# Design review: a minibinder against a Roadblock/LAMTOR2 domain protein

Target, a Roadblock/LAMTOR2 domain-containing protein from Pleurocapsa sp. SU_196_0: MNADIISHAIYDIRQSISEAMITSNLTGPEGVVLVSYNANAAIGFAATLTDFVKDTLKASGFAALGRLQMARFSNNALGVTFVKGDYAWFMLLDLNKVSLGMVTTYVTPRATRALDAAIECVALEVLL

Starting minibinder, 89 residues: MSEEEEKLEARLERLGKRFLERMGSNEEYEFGYMVLQGPDTTALVLFALKKETGEIVAGVTFSADDDEDKSDDEVVDELIEKAKEKENQ

Co-folded model of the target and the binder:
């Protein structure tokens, strides 16, 4: 795992969506935090949602680890979790400041590629 | 977004708002939801969380594919019951 790739991806995504990213963290094996942005803003959210998603997927009979999951909230926040292997990359986004369309067309494709590259320890391709 | 997915999300929003209305307490709750799409099934998840901490305190999972699954009132009743159980601990 090259966690610097995730740090750079957070920075690049934030150049486009700014304060719409409330918090983000990357956790590895045994829940070790490898990267964090604004960690104190949503500590309960990040930990609880990640575990809830994993438990819900198992209970529902979906064997889908390594999936993109989105949870919408009544305060117009969006939790996005990218799971691959023992790694989980969580973002909390403010949909008052970024549209869901921007999230689905810009943020998630870039985050998916960055997570793949970080796990494979290869350079992230630039989309210029 | 498909028309079917939009209908599922609209139902989840309606149920979440009904949960907040019926909880009518000084407790500050929020709700969240997910649509879990598998190859052959779709599951709906509605969950409650404490606004102060952001912790999920209760959740209800039900089928989108089973017309005989839980009614809207049954989903909201279950979510309220589970949330109140957590408060009484």
């Amino acid at each position: 795992m090259n966690a610097d790739i995730i740090s750079h991806a957070i920075y690049d995504i934030r150049q486009s969506i700014s304060e719409a990213m409330i918090t983000s963290n990357l956790t590895g094996p045994e829940g070790v935090v490898l990267v964090s942005y604004n960690a104190n803003a949503a500590i309960g959210f990040a930990a609880t949602l990640t575990d809830f998603v994993k438990d819900t997927l198992k209970a529902s009979g979906f064997a889908a680890l390594g999936r993109l999951q989105m949870a919408r909230f009544s305060n117009n926040a969006l939790g996005v979790t990218f799971v691959k292997g023992d790694y989980a990359w969580f973002m909390l986004l403010d949909l008052n400041k970024v549209s869901l369309g921007m999230v689905t067309t810009y943020v998630t494709p870039r985050a998916t590629r960055a997570l793949d590259a970080a796990i494979e320890c290869v350079a992230l391709e630039v989309l210029l | 977004m498909s028309e079917e997915e939009e209908k599922l999300e609209a139902r989840l929003e309606r149920l979440g708002k009904r949960f907040l209305e019926r909880m009518g307490s000084n407790e500050e709750y929020e709700f969240g939801y997910m649509v879990l799409q598998g190859p052959d099934t779709t599951a709906l998840v509605l969950f409650a969380l404490k606004k102060e901490t952001g912790e999920i305190v209760a959740g209800v999972t039900f089928s989108a594919d089973d017309d005989e699954d839980k009614s809207d009132d049954e989903v909201v009743d279950e979510l309220i019951e589970k949330a109140k159980e957590k408060e009484n601990q």

The site on the target combined a helix, carrying Phe45, Thr48, Leu49, Phe52, Val53, Thr56 and Leu57, with a strand running from Gln69 to Phe73. Loops added Phe62, Ser74 and Asn75. All structures and binding outcomes here were predicted by computation, and none was measured.

In the starting design, the binder's first strand paired with the target backbone, Tyr33 with target Arg72 and Phe31 with target Ser74. Binder Met34, Leu36, Val45, Phe47, Leu49 and Ile56 covered the adjoining hydrophobic surface, and binder Glu9 formed a salt bridge with target Arg72. Each mutant was built on and compared with the template, meaning the best design up to that point.

## The first strand and its backbone pairing

Binder Gln37 to Val with Phe62 to Thr ranked far lower than the starting design, and the complex could no longer be modelled with confidence. Neither binder residue had been in steady contact with the target, so contacts did not explain the drop.

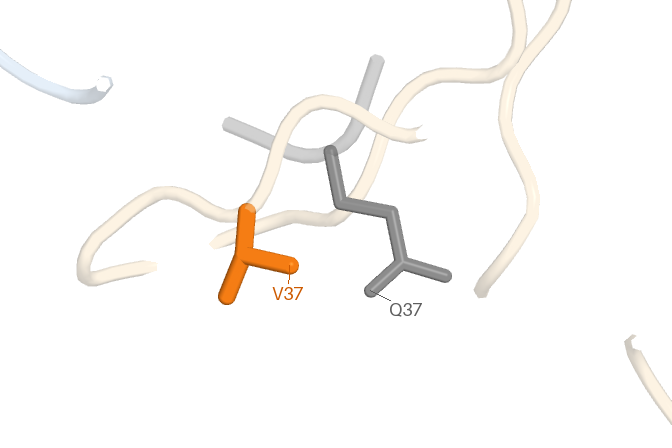
Binder Gln37 to Val, with the old side chain gray and the new one orange; target residues, blue in close-ups, are too distant to appear here. Throughout, dashed lines are the polar contacts of just the one model drawn; the discussion ignores those that don't recur across predictions.

Changing binder Phe31 to Trp and Thr53 to Ile also ranked far lower. Phe31 had rested against target Ser74 as well as hydrogen bonding to it, while Thr53 had only grazed target Gly44 and Phe45. Added bulk at either position may have been responsible, but there was no reliable pose to inspect.

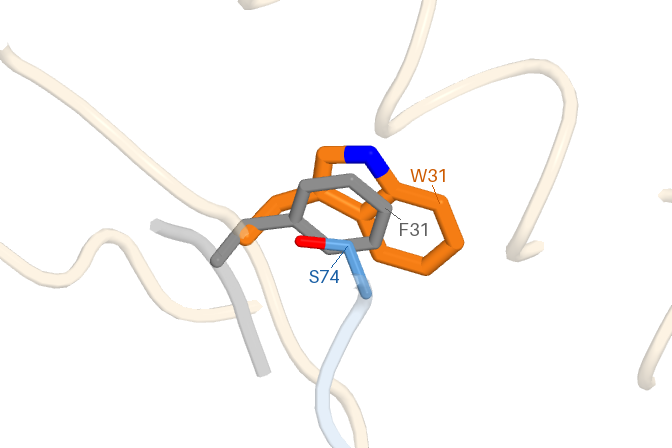
Binder Phe31 to Trp beside target Ser74.

With binder Glu30 to Thr and Tyr33 to Trp, the ranking fell steeply and the binder's placement became uncertain. Glu30 had hydrogen bonded to target Asn75, and the Tyr33 ring had lain against target Arg72. Shortening the former or enlarging the latter could have disturbed the pairing.

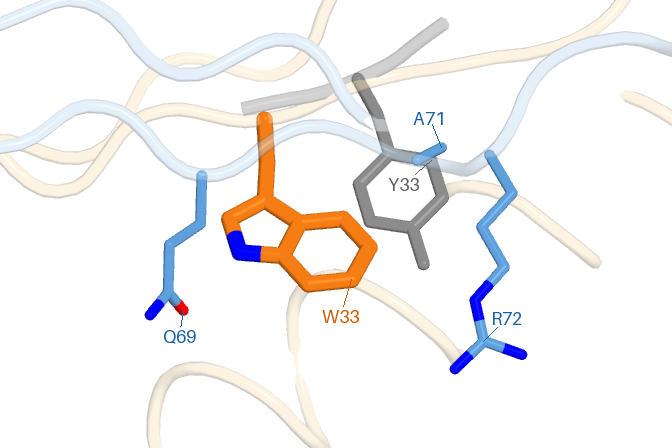
Binder Tyr33 to Trp with target Gln69, Ala71 and Arg72.

The mutant carrying binder Phe31 to Leu and Gly59 to Ala ranked far below the template, without a dependable binding mode. It removed the aromatic ring beside target Ser74 and added a methyl group near target Phe52, and the two effects could not be separated.

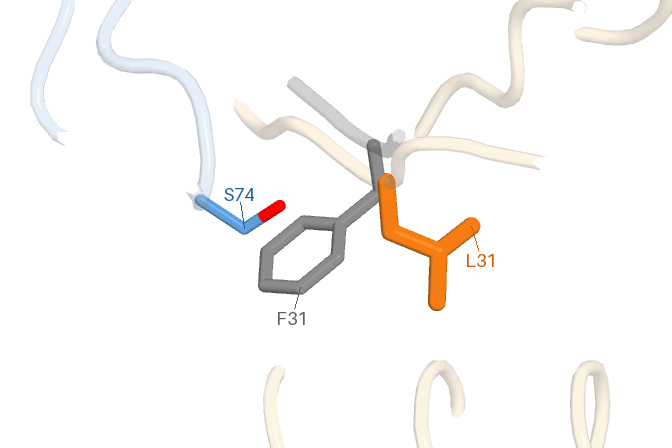
Binder Phe31 to Leu next to target Ser74.

Binder Phe31 to Pro, made with Glu55 to Asp, ranked much lower and gave no convincing complex. Proline lacks an amide hydrogen and fits poorly into strands, so it plausibly broke the pairing with target Ser74. Glu55 had only brushed target Thr48, making it the less likely cause.

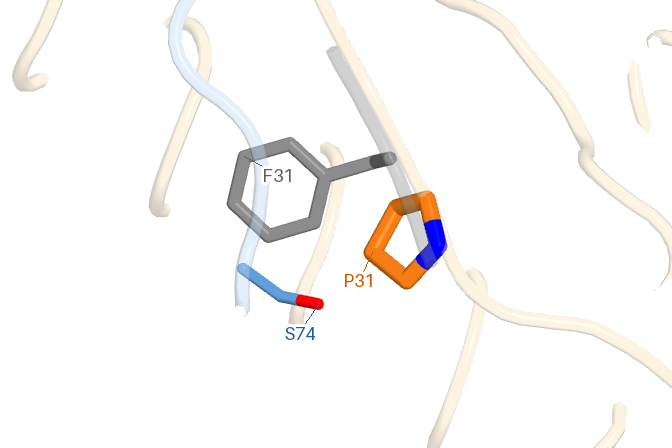
Binder Phe31 to Pro at target Ser74.

## The sheet face against the target helix

Binder Leu36 to Met together with Phe47 to Glu ranked far lower, and the docking was unresolved. Leu36 had met target Leu57 and Phe62, while Phe47 had sat among target Leu49, Phe52, Ala71 and Phe73. Burying a carboxylate in that nonpolar pocket was probably the greater cost, though it was not tested alone.

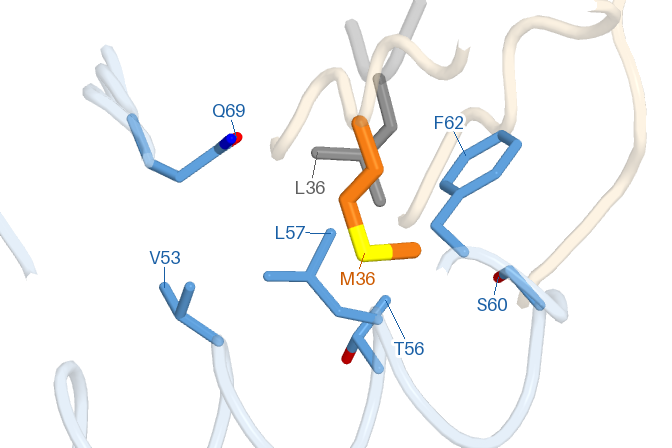
Binder Leu36 to Met, laid onto the template's pose, with target Val53, Thr56, Leu57 and Phe62.

Mutating binder Gly32 to Tyr and Ala43 to Tyr lowered the ranking sharply. Gly32 had lain just within reach of target Arg72 and Phe73, and Ala43 had touched target Phe62. No trustworthy pose emerged, perhaps because large rings did not fit where such small residues had been.

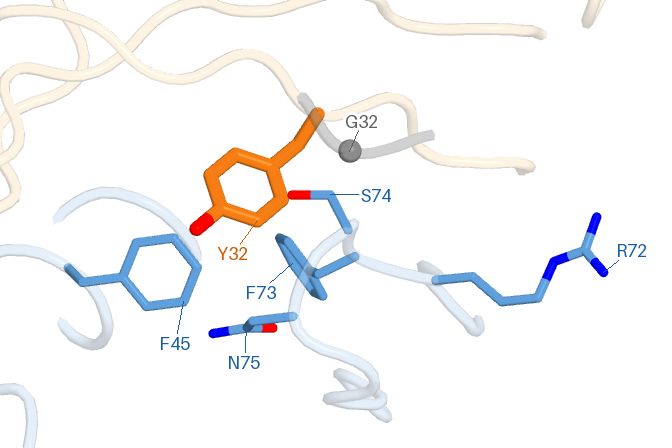
Binder Gly32 to Tyr among target Phe45, Arg72, Phe73, Ser74 and Asn75.

Binder Glu55 to Lys plus Ile56 to Leu ranked far lower and could not be docked confidently. Ile56 had fitted against target Thr48, Leu49 and Phe52. Leucine is similarly hydrophobic but branches differently, so shape may have mattered, as may the charge reversal next to it.

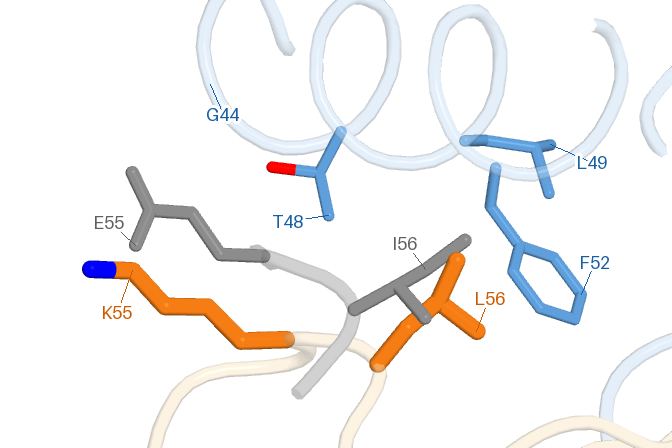
Binder Ile56 to Leu and Glu55 to Lys with target Gly44, Thr48, Leu49 and Phe52.

For binder Tyr33 to Thr with Leu36 to Ala, the result was a far lower rank and an uncertain pose. Both mutations shortened contacting side chains, one against target Arg72 and the other against target Leu57 and Phe62, so lost packing was a reasonable explanation.

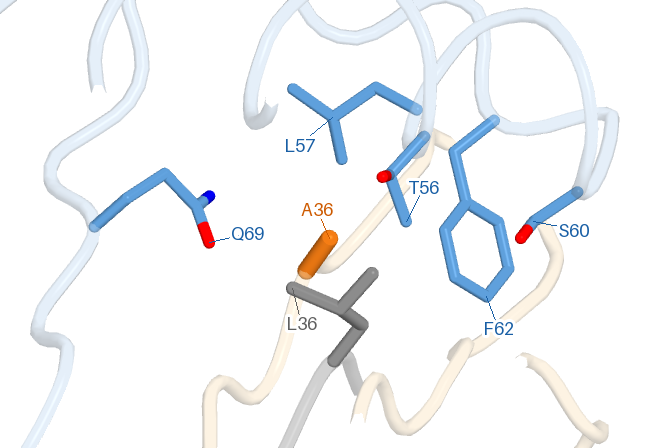
Binder Leu36 to Ala, laid onto the template's pose, near target Thr56, Leu57, Phe62 and Gln69.

## Around target Arg72 to Asn75

Binder Lys17 to Leu with Glu30 to Leu ranked higher and became the template. Lys17 had made no steady contact, whereas Leu17 lay against target Arg72. Leu30 gave up the hydrogen bond to target Asn75 but still touched it and also reached target Phe73. Binder Leu20 joined in against target Arg72, Phe73 and Ser74.

Elsewhere, binder Leu36, Ala43 and Ile56 lost their packing with target Leu57, Phe62 and Leu49, respectively. The net gain suggested that nonpolar cover for the target's Phe73 ring and the aliphatic stem of its Arg72 outweighed those losses, although neither leucine could be credited alone.

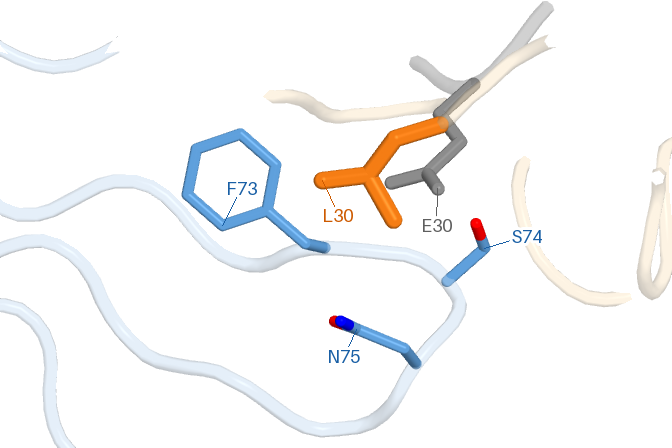
Binder Glu30 to Leu with target Phe73, Ser74 and Asn75.

On this template, binder Leu30 to Asp and Pro39 to Gly ranked lower. Asp30 still met target Asn75 but no longer Phe73, and Gly39 kept little of the proline's contact with target Phe62. Target Gln69 also lost its packing with binder Met34 and its hydrogen bond to the binder Val35 backbone. Both mutations withdrew nonpolar surface from an aromatic ring, which likely contributed.

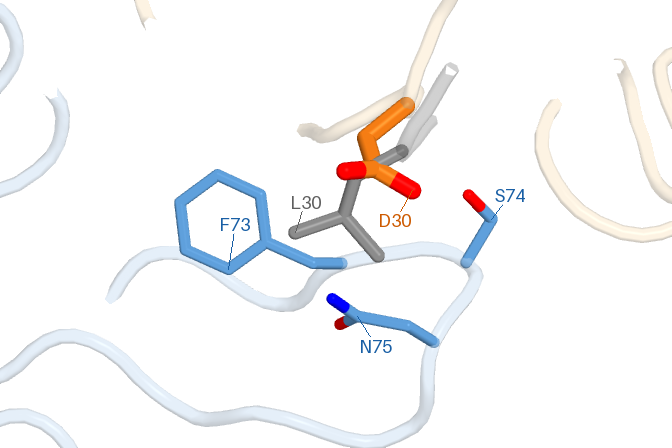
Binder Leu30 to Asp beside target Phe73, Ser74 and Asn75.

Combining binder Phe31 to Gln with Tyr33 to Val lowered the rank. The backbone hydrogen bonds to target Ser74 and Arg72 survived, but Val33 lost the packing against Arg72, and binder Leu36 parted from target Gln69. Side chains therefore seemed to matter even with the strand pairing intact.

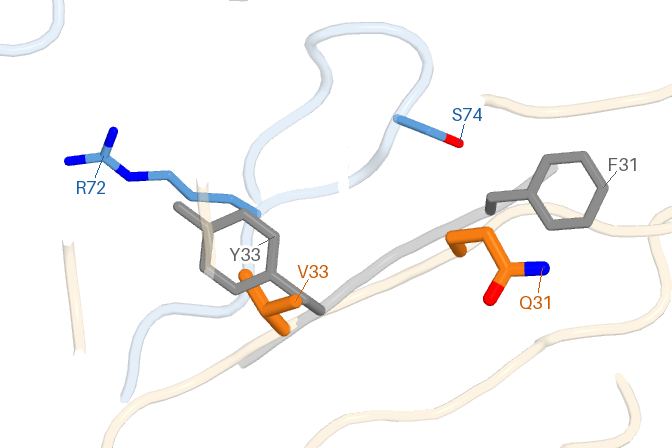
Binder Phe31 to Gln and Tyr33 to Val with target Arg72 and Ser74.

Binder Phe31 to Leu with Gly32 to Asn ranked far lower, leaving no credible pose. Phe31 had paired with target Ser74, and Gly32 had sat close to target Arg72 and Phe73. Leucine at 31 and a larger residue at 32 had each featured in an earlier steep drop, so either could have been responsible.

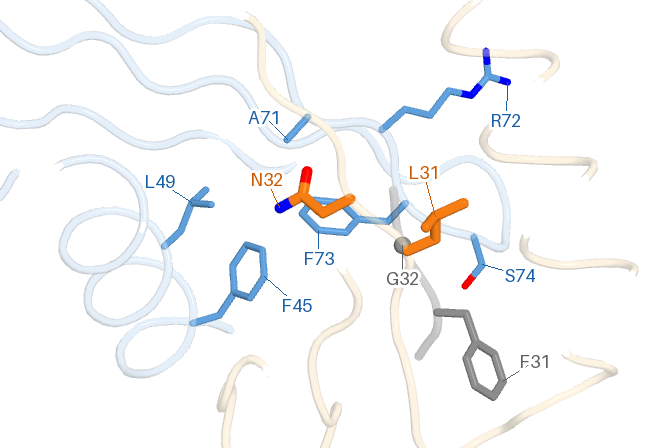
Binder Phe31 to Leu and Gly32 to Asn near target Phe45, Leu49, Arg72, Phe73 and Ser74.

When binder Tyr33 to Val was paired with Gly54 to Asn, the rank was essentially unchanged, and the template was kept. Val33 again held the backbone bond to target Arg72 without packing on it, and binder Leu36 again lost target Gln69. Asn54 retained a backbone hydrogen bond to target Thr48 and added contact with target Gly44 and Phe45. This pointed to binder Gln31 as the liability in the previous Val33 mutant, unless Asn54 was offsetting a cost of valine.

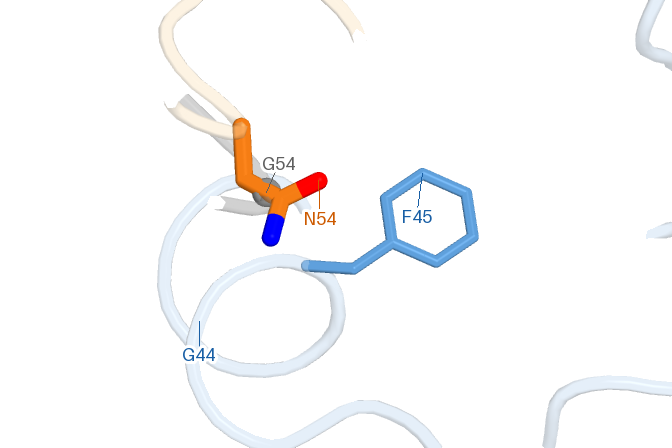
Binder Gly54 to Asn with target Gly44 and Phe45.

Binder Phe31 to Tyr and Ala83 to Val ranked higher, and both were carried forward. Tyr31 made the same backbone bonds to target Ser74, and position 83, in the binder's second helix, had no steady target contact before or after. The contacts did not explain the gain.

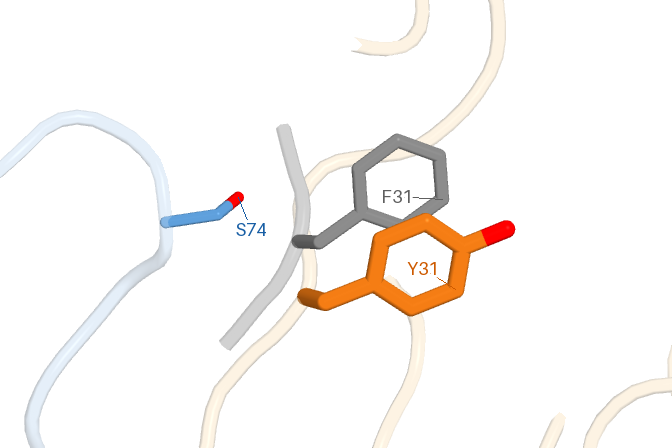
Binder Phe31 to Tyr beside target Ser74.

## The target helix and its Phe62 loop

Binder Arg14 to Lys with Gln37 to Val ranked about level with the new template and was not adopted. Neither residue at 14 engaged the target steadily. Val37 skimmed target Phe62, as glutamine had, and also target Arg67. Its tolerance here suggested that the earlier drop with Val37 came from the accompanying binder Phe62 to Thr, or from the different template.

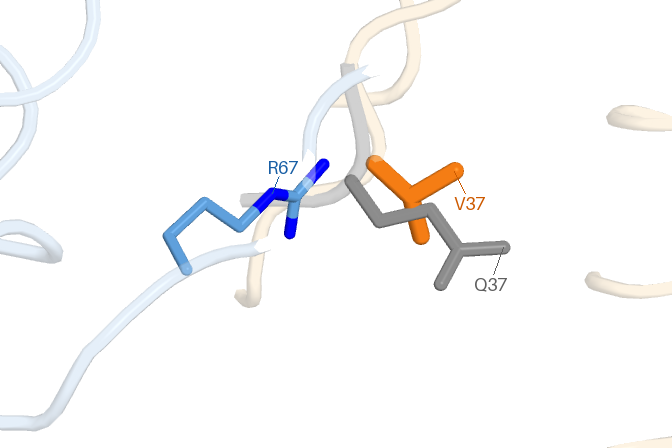
Binder Gln37 to Val near target Arg67.

Changing binder Leu36 to Ser and Gly59 to Ser raised the rank, making this mutant the template. Leu36 had been packed against target Thr56 and Gln69, while Ser36 only grazed those residues and target Leu57. Ser59 settled against target Phe52, where glycine had made no steady contact, so a small side chain may have filled a gap beside that ring.

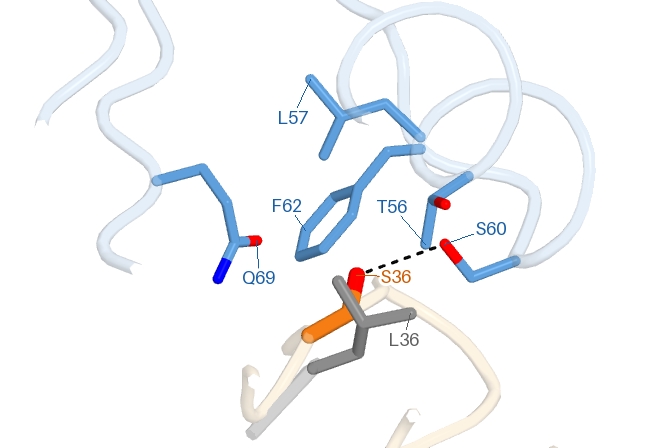
Binder Leu36 to Ser with target Thr56, Leu57, Ser60, Phe62 and Gln69.

Binder Ser36 to Leu, together with Asp65 to Lys, ranked about the same, so the template stood. Leu36 regained packing against target Thr56, and position 65 made no steady contact in either form. Because restoring leucine changed little, Ser59 was the likelier source of the preceding gain, assuming Lys65 was neutral.

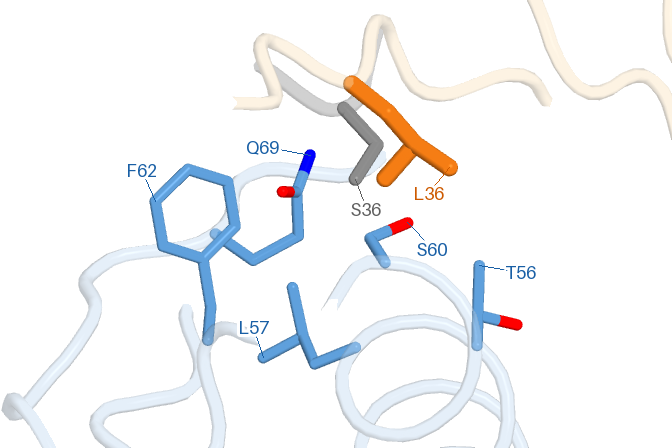
Binder Ser36 to Leu with target Thr56, Leu57, Ser60, Phe62 and Gln69.

## The whole interface

The best design carried binder Lys17 to Leu, Glu30 to Leu, Phe31 to Tyr, Leu36 to Ser, Gly59 to Ser and Ala83 to Val. It ranked far higher than the start, and its interface was predicted with confidence.

Final sequence: MSEEEEKLEARLERLGLRFLERMGSNEEYLYGYMVSQGPDTTALVLFALKKETGEIVASVTFSADDDEDKSDDEVVDELIEKVKEKENQ

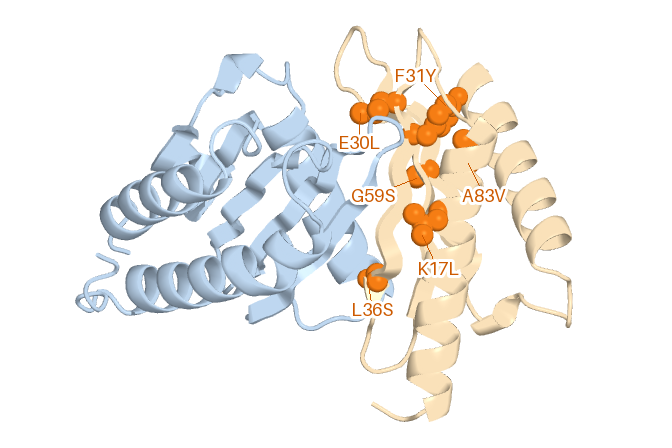
The final complex, with the target pale blue, the binder pale orange and side chains that differ from the start as orange spheres.

The predictions favored a binder strand whose backbone bonded to target Ser74, Arg72 and Gln69 through positions 31, 33 and 35. The higher-ranked designs had Phe or Tyr at binder position 31, Gly at 32 and Tyr at 33, although Val33 was tolerated in one combination. They also had leucines at binder positions 17, 20 and 30, covering the target from Arg72 to Asn75.

Across target Phe45, Phe52, Ala71 and Phe73, the favored surface was hydrophobic, built from binder Met34, Val45, Phe47, Leu49 and Ile56. A small serine at binder position 59 bordered target Phe52, binder Pro39 met target Phe62, and binder position 36 accepted either Ser or Leu.

Since mutations always came in pairs, the cautions remained inferences. The predictions leaned against acidic residues at binder positions 30 and 47, against Pro, Leu, Trp or Gln at 31, against added bulk at 32 and 43, and against stripping nonpolar contact from the target's phenylalanines.